# Designing a minibinder against an Actinomyces OmpA family protein

How do you grip a surface that offers mostly small side chains, exposed backbone and scattered charges? That is the problem at this site on an OmpA family protein from Actinomyces. Alanines provide little nonpolar area to bury, while polar groups need new partners once a binder displaces their water.

Target sequence: MASLSGDVTFDVDSSALTDRAKQVLDEIVKRWNGKPPATVTVVGHTDSVADDAHNQTLSEQRAKAVADYLTSKVPSLNVQSSGKGESEPVASETNADGSVNEAGKAANRHVDVRWG

Starting minibinder, 83 residues: SVFPHDEEAMVRYGREMIENAREIVRRRKRRGASREELERLAAASRKDLDMWRRSMLERGGPADVLERLSREFDRVVERAINS

Predicted structure:
Amino acid sequence: MASLSGDVTFDVDSSALTDRAKQVLDEIVKRWNGKPPATVTVVGHTDSVADDAHNQTLSEQRAKAVADYLTSKVPSLNVQSSGKGESEPVASETNADGSVNEAGKAANRHVDVRWG
Amino acid sequence: SVFPHDEEAMVRYGREMIENAREIVRRRKRRGASREELERLAAASRKDLDMWRRSMLERGGPADVLERLSREFDRVVERAINS
Repeated sequence: MASLSGDVTFDVDSSALTDRAKQVLDEIVKRWNGKPPATVTVVGHTDSVADDAHNQTLSEQRAKAVADYLTSKVPSLNVQSSGKGESEPVASETNADGSVNEAGKAANRHVDVRWG
Repeated sequence: SVFPHDEEAMVRYGREMIENAREIVRRRKRRGASREELERLAAASRKDLDMWRRSMLERGGPADVLERLSREFDRVVERAINS
């Protein structure tokens, strides 16, 4: 399983992969060493800033961009992609004193790539 | 498993949570908060840390690093309460 930071993988509010994202995904493919898994699951996640519908769409588009890139490198790969929008946070976005936790928002902006 | 560079980001985030909790306690202490109030803020901050630590463990994060961050959190925040 690999977790890709949304801020490194995409530009703000974008689903186009950065060069850094492609490098990370290429390393995943290289690790398979010509023996790719039967199925890969890609799930996109956002922070809570925009509304639910926007975040759902963005997370789906981001997961699909990653899935399409993997398929372009390994055409036989079965890649399943989905988005969870803001519904599955890994970190609180508010500190104990009520202030904004920007680092928590950054942690919640990610894409998970799972295989095996 | 997970790429090694994710561990550096994990450690950076964990240390940022520790610093944020320390600053929250220090600011409220300077404003005259009781020890009980400071302990409530510390507990809420620890709950946030534990939520994040559980998520990282589920994603294959190294348990020894996450445990060390938890111990460091407790030391730093307790020191801030008593300072």

Nothing here was measured: both the structures and the outcomes are computed predictions.

Initially, the binder's first two helices lie against the target stretch from P89 to G104, and its N-terminal loop meets the target's N terminus. Each variant is built from, and compared with, the best design so far, called the reference. Changes are always in the binder.

## 1. F3L, L41V and M56L

F3, in the N-terminal loop, grazes target A2. On helix 2, L41 rests against target A96 and M56 against target V90.

The variant ranks far worse, and the starting design remains the reference. No reliable pose emerges. All the replacements are hydrophobic, so shape and reach may matter here, but no single change can be blamed.

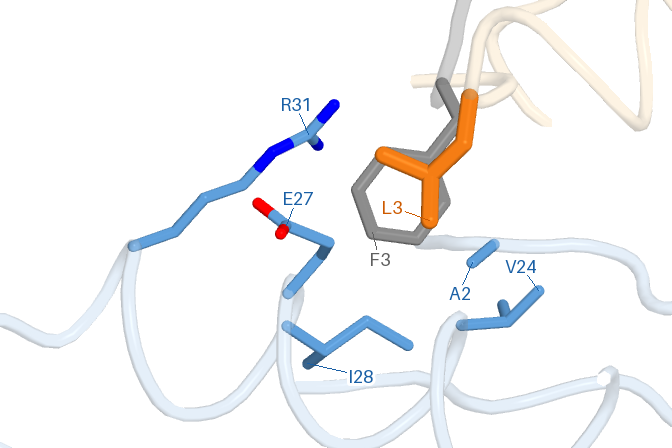
F3L near target A2, V24, I28 and R31, with the old side chain gray, the new one orange and target residues blue. These views use one predicted model apiece and draw its polar contacts as dashes; some don't hold up in repeat predictions, and the text doesn't count them.

## 2. I24V and D48Y

I24 on helix 1 lies against target N95 and D97, while D48 on helix 2 contacts target S92.

Together, the changes are predicted to diminish binding greatly, and the binder cannot be placed with confidence. Valine may fall short of the target loop, or tyrosine may crowd it.

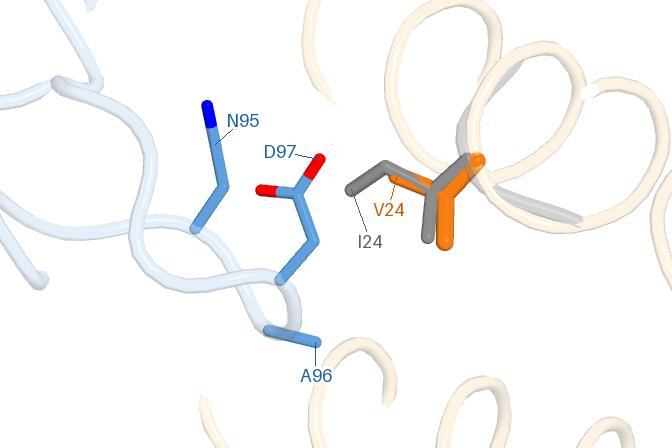
I24V, overlaid on the earlier pose, beside target N95, A96 and D97.

## 3. A44L and D48V

Both positions are on helix 2, where A44 brushes target A96 and D48 meets target S92.

This pair ranks far worse, with no dependable pose to inspect. Leucine might need more room than is available, and valine removes a polar group next to a serine.

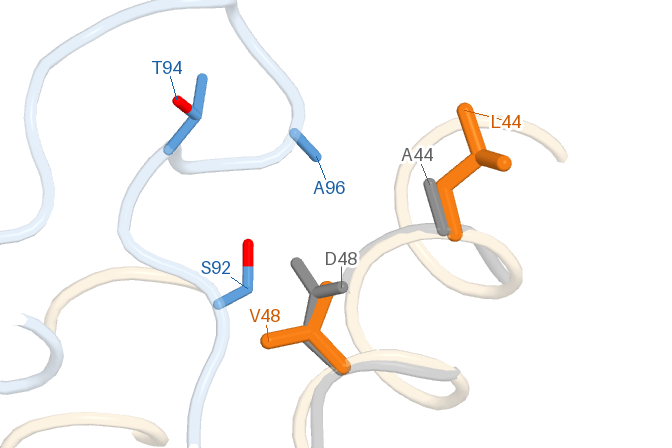
A44L and D48V, overlaid on the earlier pose, with target S92, T94 and A96.

## 4. S55Y and M56Y

These helix 2 neighbors both touch target V90, and S55 also hydrogen-bonds to its backbone.

Predicted binding diminishes sharply, and the binder's position becomes uncertain. A serine bonded to backbone implies a close approach, which plausibly leaves little space for large rings.

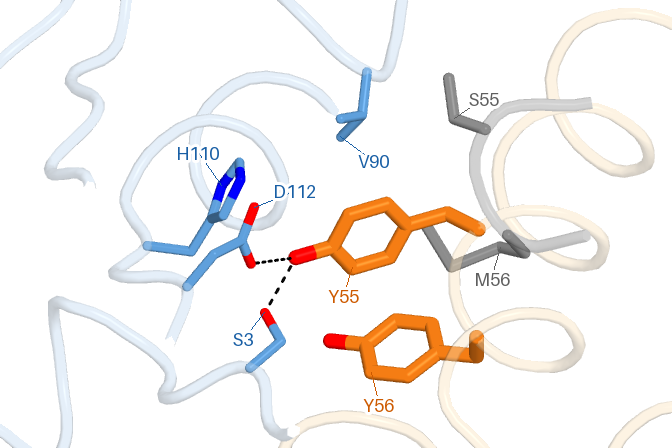
S55Y and M56Y with target S3, V90, H110 and D112.

## 5. M51F

M51 on helix 2 sits against target P89 and A91.

Phenylalanine is predicted to boost binding, making this variant the reference. F51 contacts target V90 and A91, and binder W52 now reaches A91 too. A flat, rigid ring probably covers this small nonpolar patch better than flexible methionine does.

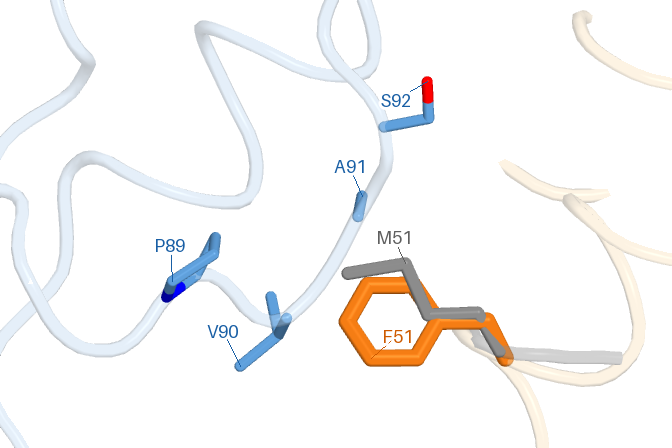
M51F beside target P89, V90, A91 and S92.

## 6. V2I and S55G

In the reference, loop residue V2 only skims target M1. S55 holds its hydrogen bond to the backbone of target V90.

The variant ranks worse and is dropped. Neither new residue keeps a steady contact, and binder W52 loses target A91. Glycine lacks serine's hydroxyl and tends to loosen helices, a plausible cause, although V2I may contribute.

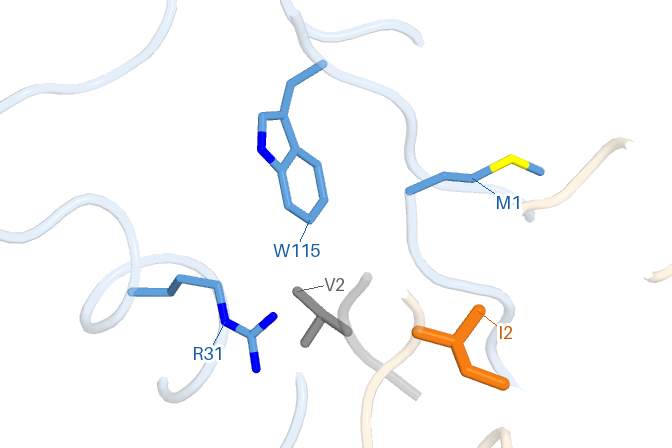
V2I with target M1, R31 and W115.

## 7. F3Y, Y13W and R59L

F3 rests on target A2. Y13, on helix 1, touches target A91, A103, G104 and A107 and hydrogen-bonds to N101. R59, on helix 2, contacts target M1 and forms a salt bridge with D112.

The combination ranks far worse. Y3 touches target A2 and V24, W13 shifts to target S5, A106 and A107, and L59 keeps only target M1. New hydrogen bonds join binder H5 to target R20 and binder N20 to target N101. These gains may be outweighed by the lost salt bridge or the rearrangement around position 13.

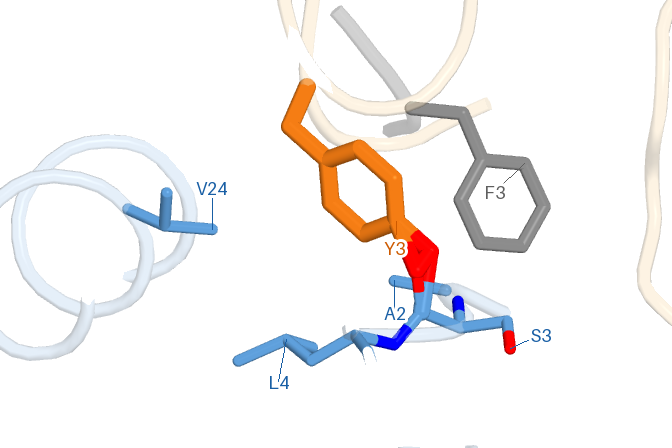
F3Y near target A2, S3, L4 and V24, with the old binder overlaid on the new pose.

## 8. R27Y, L41V and S45D

R27 on helix 1 pairs with the charge of target D97. L41 leans on target A96, which S45, also on helix 2, just reaches.

These changes are expected to diminish binding greatly, and no convincing pose results. Removing a positive charge and adding a negative one near an acidic loop residue could be unfavorable. L41V also appeared in variant 1, but again alongside other changes.

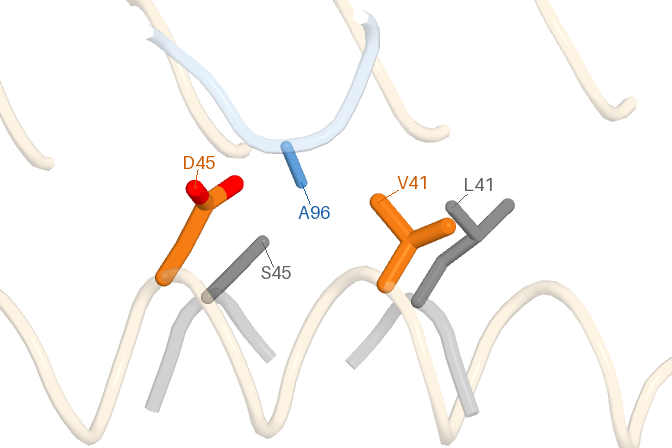
L41V and S45D beside target A96.

## 9. D6E, I24Y and A44P

Loop residue D6 touches target S3 and hydrogen-bonds to its backbone. I24 contacts target N95 and D97, and A44 grazes target A96.

The result ranks far worse. E6 only brushes target S3 and L4, Y24 moves to target A96 and D97, and P44 still skims A96. Binder N20 gains target N95 and binder D48 hydrogen-bonds to target S92, but L41 loses its contact. Proline may distort helix 2, though the missing D6 hydrogen bond is another candidate.

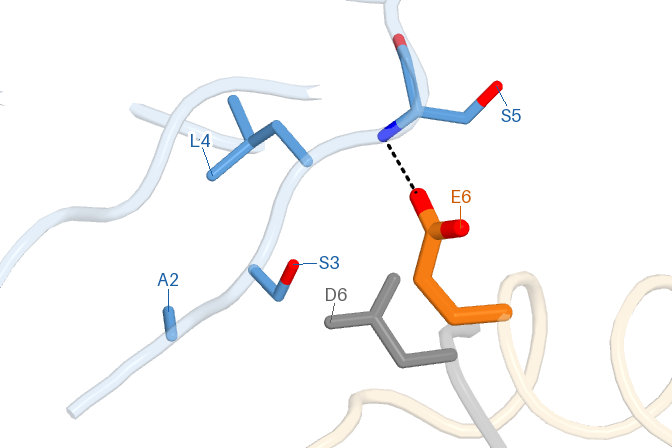
D6E with target A2, S3, L4 and S5.

## 10. F3Q, I24Q and S45F

F3 meets target A2, I24 lies across target N95 and D97, and S45 lightly touches target A96.

Predicted binding is greatly diminished, leaving variant 5 as the reference. With no trustworthy pose, the cause is conjecture: the glutamines give up nonpolar surface, while phenylalanine adds bulk near the target loop.

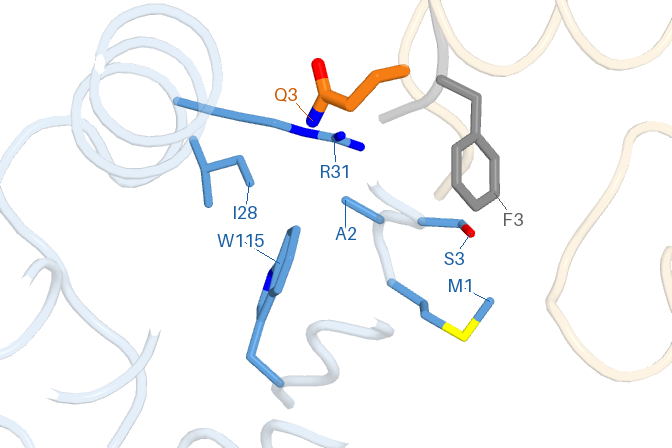
F3Q among target M1, A2, I28, R31 and W115.

## 11. V2L and A9L

V2 makes glancing contact with target M1, and A9 on helix 1 has no steady partner.

This variant ranks better and becomes the reference, retaining F51. L2 brushes target M1, A2, I28 and R31, and L9 brushes target S5 and V8. The leucines may extend the nonpolar rim of the interface, but such light contacts explain little, and neither change is isolated.

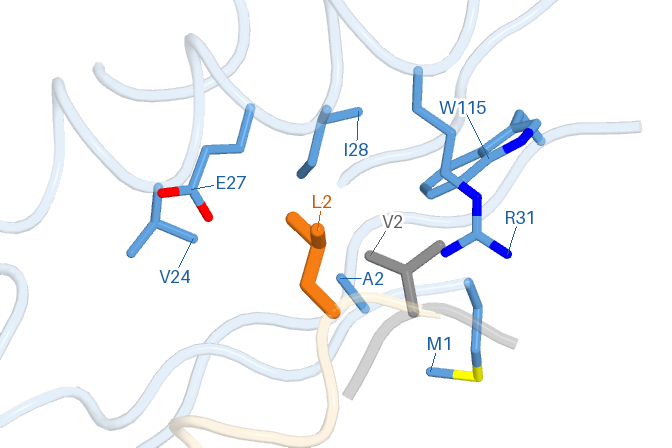
V2L with target M1, A2, I28 and R31.

## 12. L2P and F51Y

L2 loosely touches target M1, A2, I28 and R31, while F51 covers target V90 and A91.

The ranking is essentially unchanged, so the reference stays. Y51 keeps the ring's contacts and adds a hydrogen bond to the backbone of target P89. P2 has no steady partner, and binder H5 loses target V24. Either ring seems acceptable at 51, though a gain there could mask a loss in the loop.

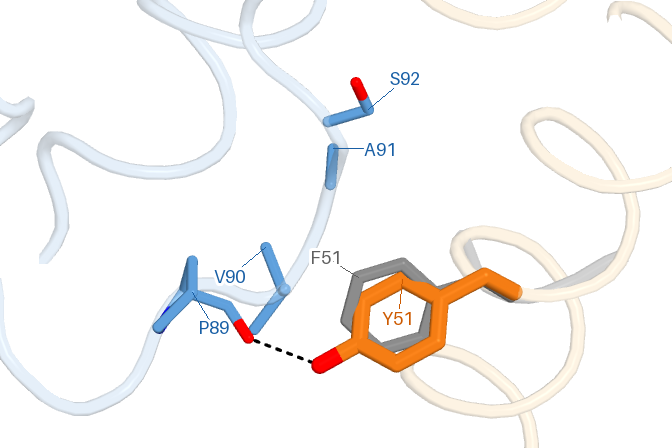
F51Y beside target P89, V90, A91 and S92.

## 13. R27K and E58L

R27 forms the salt bridge to target D97, and E58 on helix 2 grazes target M1.

Predicted binding holds about level, and neither change is kept. K27 and L58 lack steady contacts, while binder F3 gains target R31 and binder R59 gains target V90. The D97 bridge may be dispensable, as exposed salt bridges often are, or the new contacts may compensate.

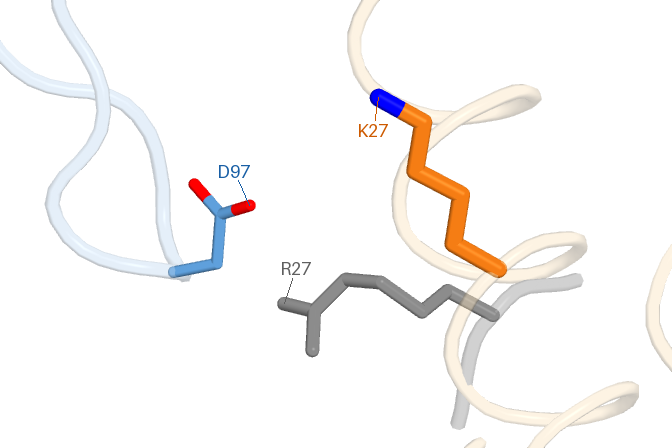
R27K near target D97.

## 14. H5I, S70A and E78R

Loop residue H5 rests on target V24. S70 and E78, on helix 3, make no steady target contact.

The set is predicted to boost binding and is carried forward as the reference. I5 only skims target S3, and A70 and R78 stay off the interface. However, binder F3 gains target R31 and W115, and binder P4 forms a backbone-to-backbone hydrogen bond with target S3. The loop may be better seated, but the contacts do not show which change is responsible.

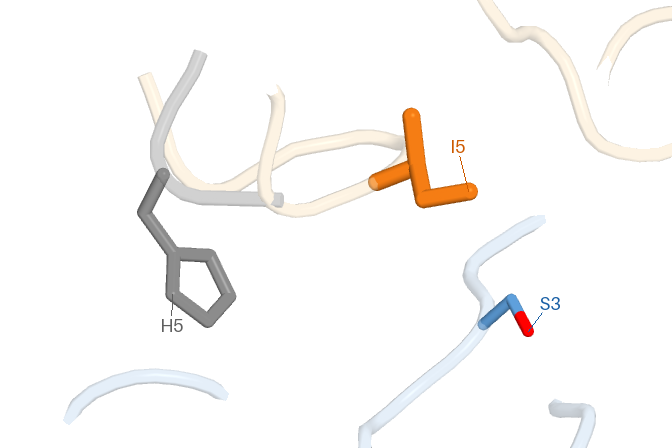
H5I near target S3, with the old binder overlaid on the new pose.

## 15. Y13V, W52I and R59Q

Y13 covers target A103, A106 and A107, and W52 on helix 2 touches target A91. R59 lies against target M1 and S3 and bridges to D112.

This variant ranks far worse and yields no reliable pose. Smaller side chains probably leave the alanines uncovered, and neutral glutamine cannot form a salt bridge.

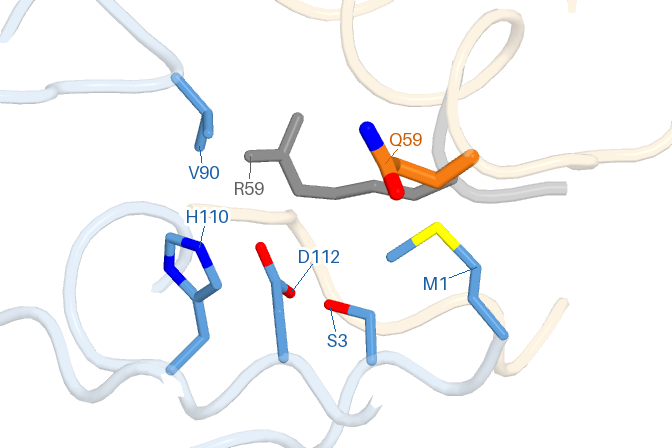
R59Q, overlaid on the earlier pose, with target M1, S3, V90, H110 and D112.

## 16. P4H, Y13F and M17Y

P4 bonds through its backbone to target S3. On helix 1, Y13 covers target A103, A106 and A107, and M17 also touches A103.

The changes are predicted to diminish binding greatly. H4 has no steady contact, F13 keeps only target A106 and A107, and binder F3 loses target A2 and W115. Y17 touches target A91 and N101, hydrogen-bonding to N101 and the S92 backbone. Binder D48 and R59 gain hydrogen bonds too. Such bonds must repay the cost of shedding water, and may not offset the disturbed loop.

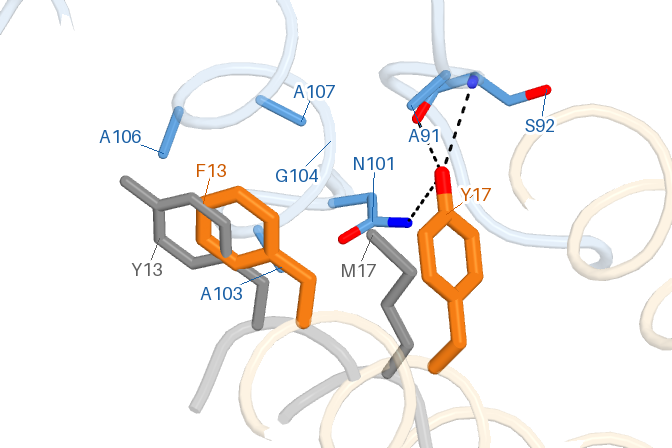
Y13F and M17Y with target A91, S92, N101, A103, A106 and A107.

## The resulting design and what the predictions favor

Variant 14 is the best overall. It carries V2L, H5I, A9L, M51F, S70A and E78R, ranks far better than the start, and has a confidently predicted interface.

Final sequence: SLFPIDEELMVRYGREMIENAREIVRRRKRRGASREELERLAAASRKDLDFWRRSMLERGGPADVLERLAREFDRVVRRAINS

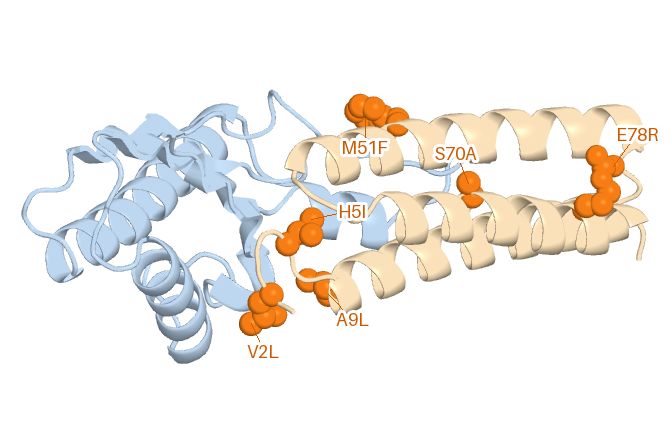
The whole final complex, with the target pale blue, the binder pale orange and side chains that differ from the start as orange spheres.

The clearest preference is an aromatic ring at binder position 51, over target V90 and A91. Everything else is inferred from grouped changes.

The predictions favor covering the target's alanines with Y13 and W52, keeping a small hydrogen-bond donor at 55 against the target V90 backbone, and pairing R59 with target D112. The salt bridge from R27 looks less important. Hydrophobic I24, L41 and M56, with compact, polar D48, suit the target loop. At the binder's N terminus, the favored arrangement puts L2 against target R20 and V24, F3 against target A2, I28, R31 and W115, and the P4 backbone beside target S3.

The predictions argue against bulk or proline at 44, tyrosine or glycine at 55, and trading established packing for extra hydrogen bonds.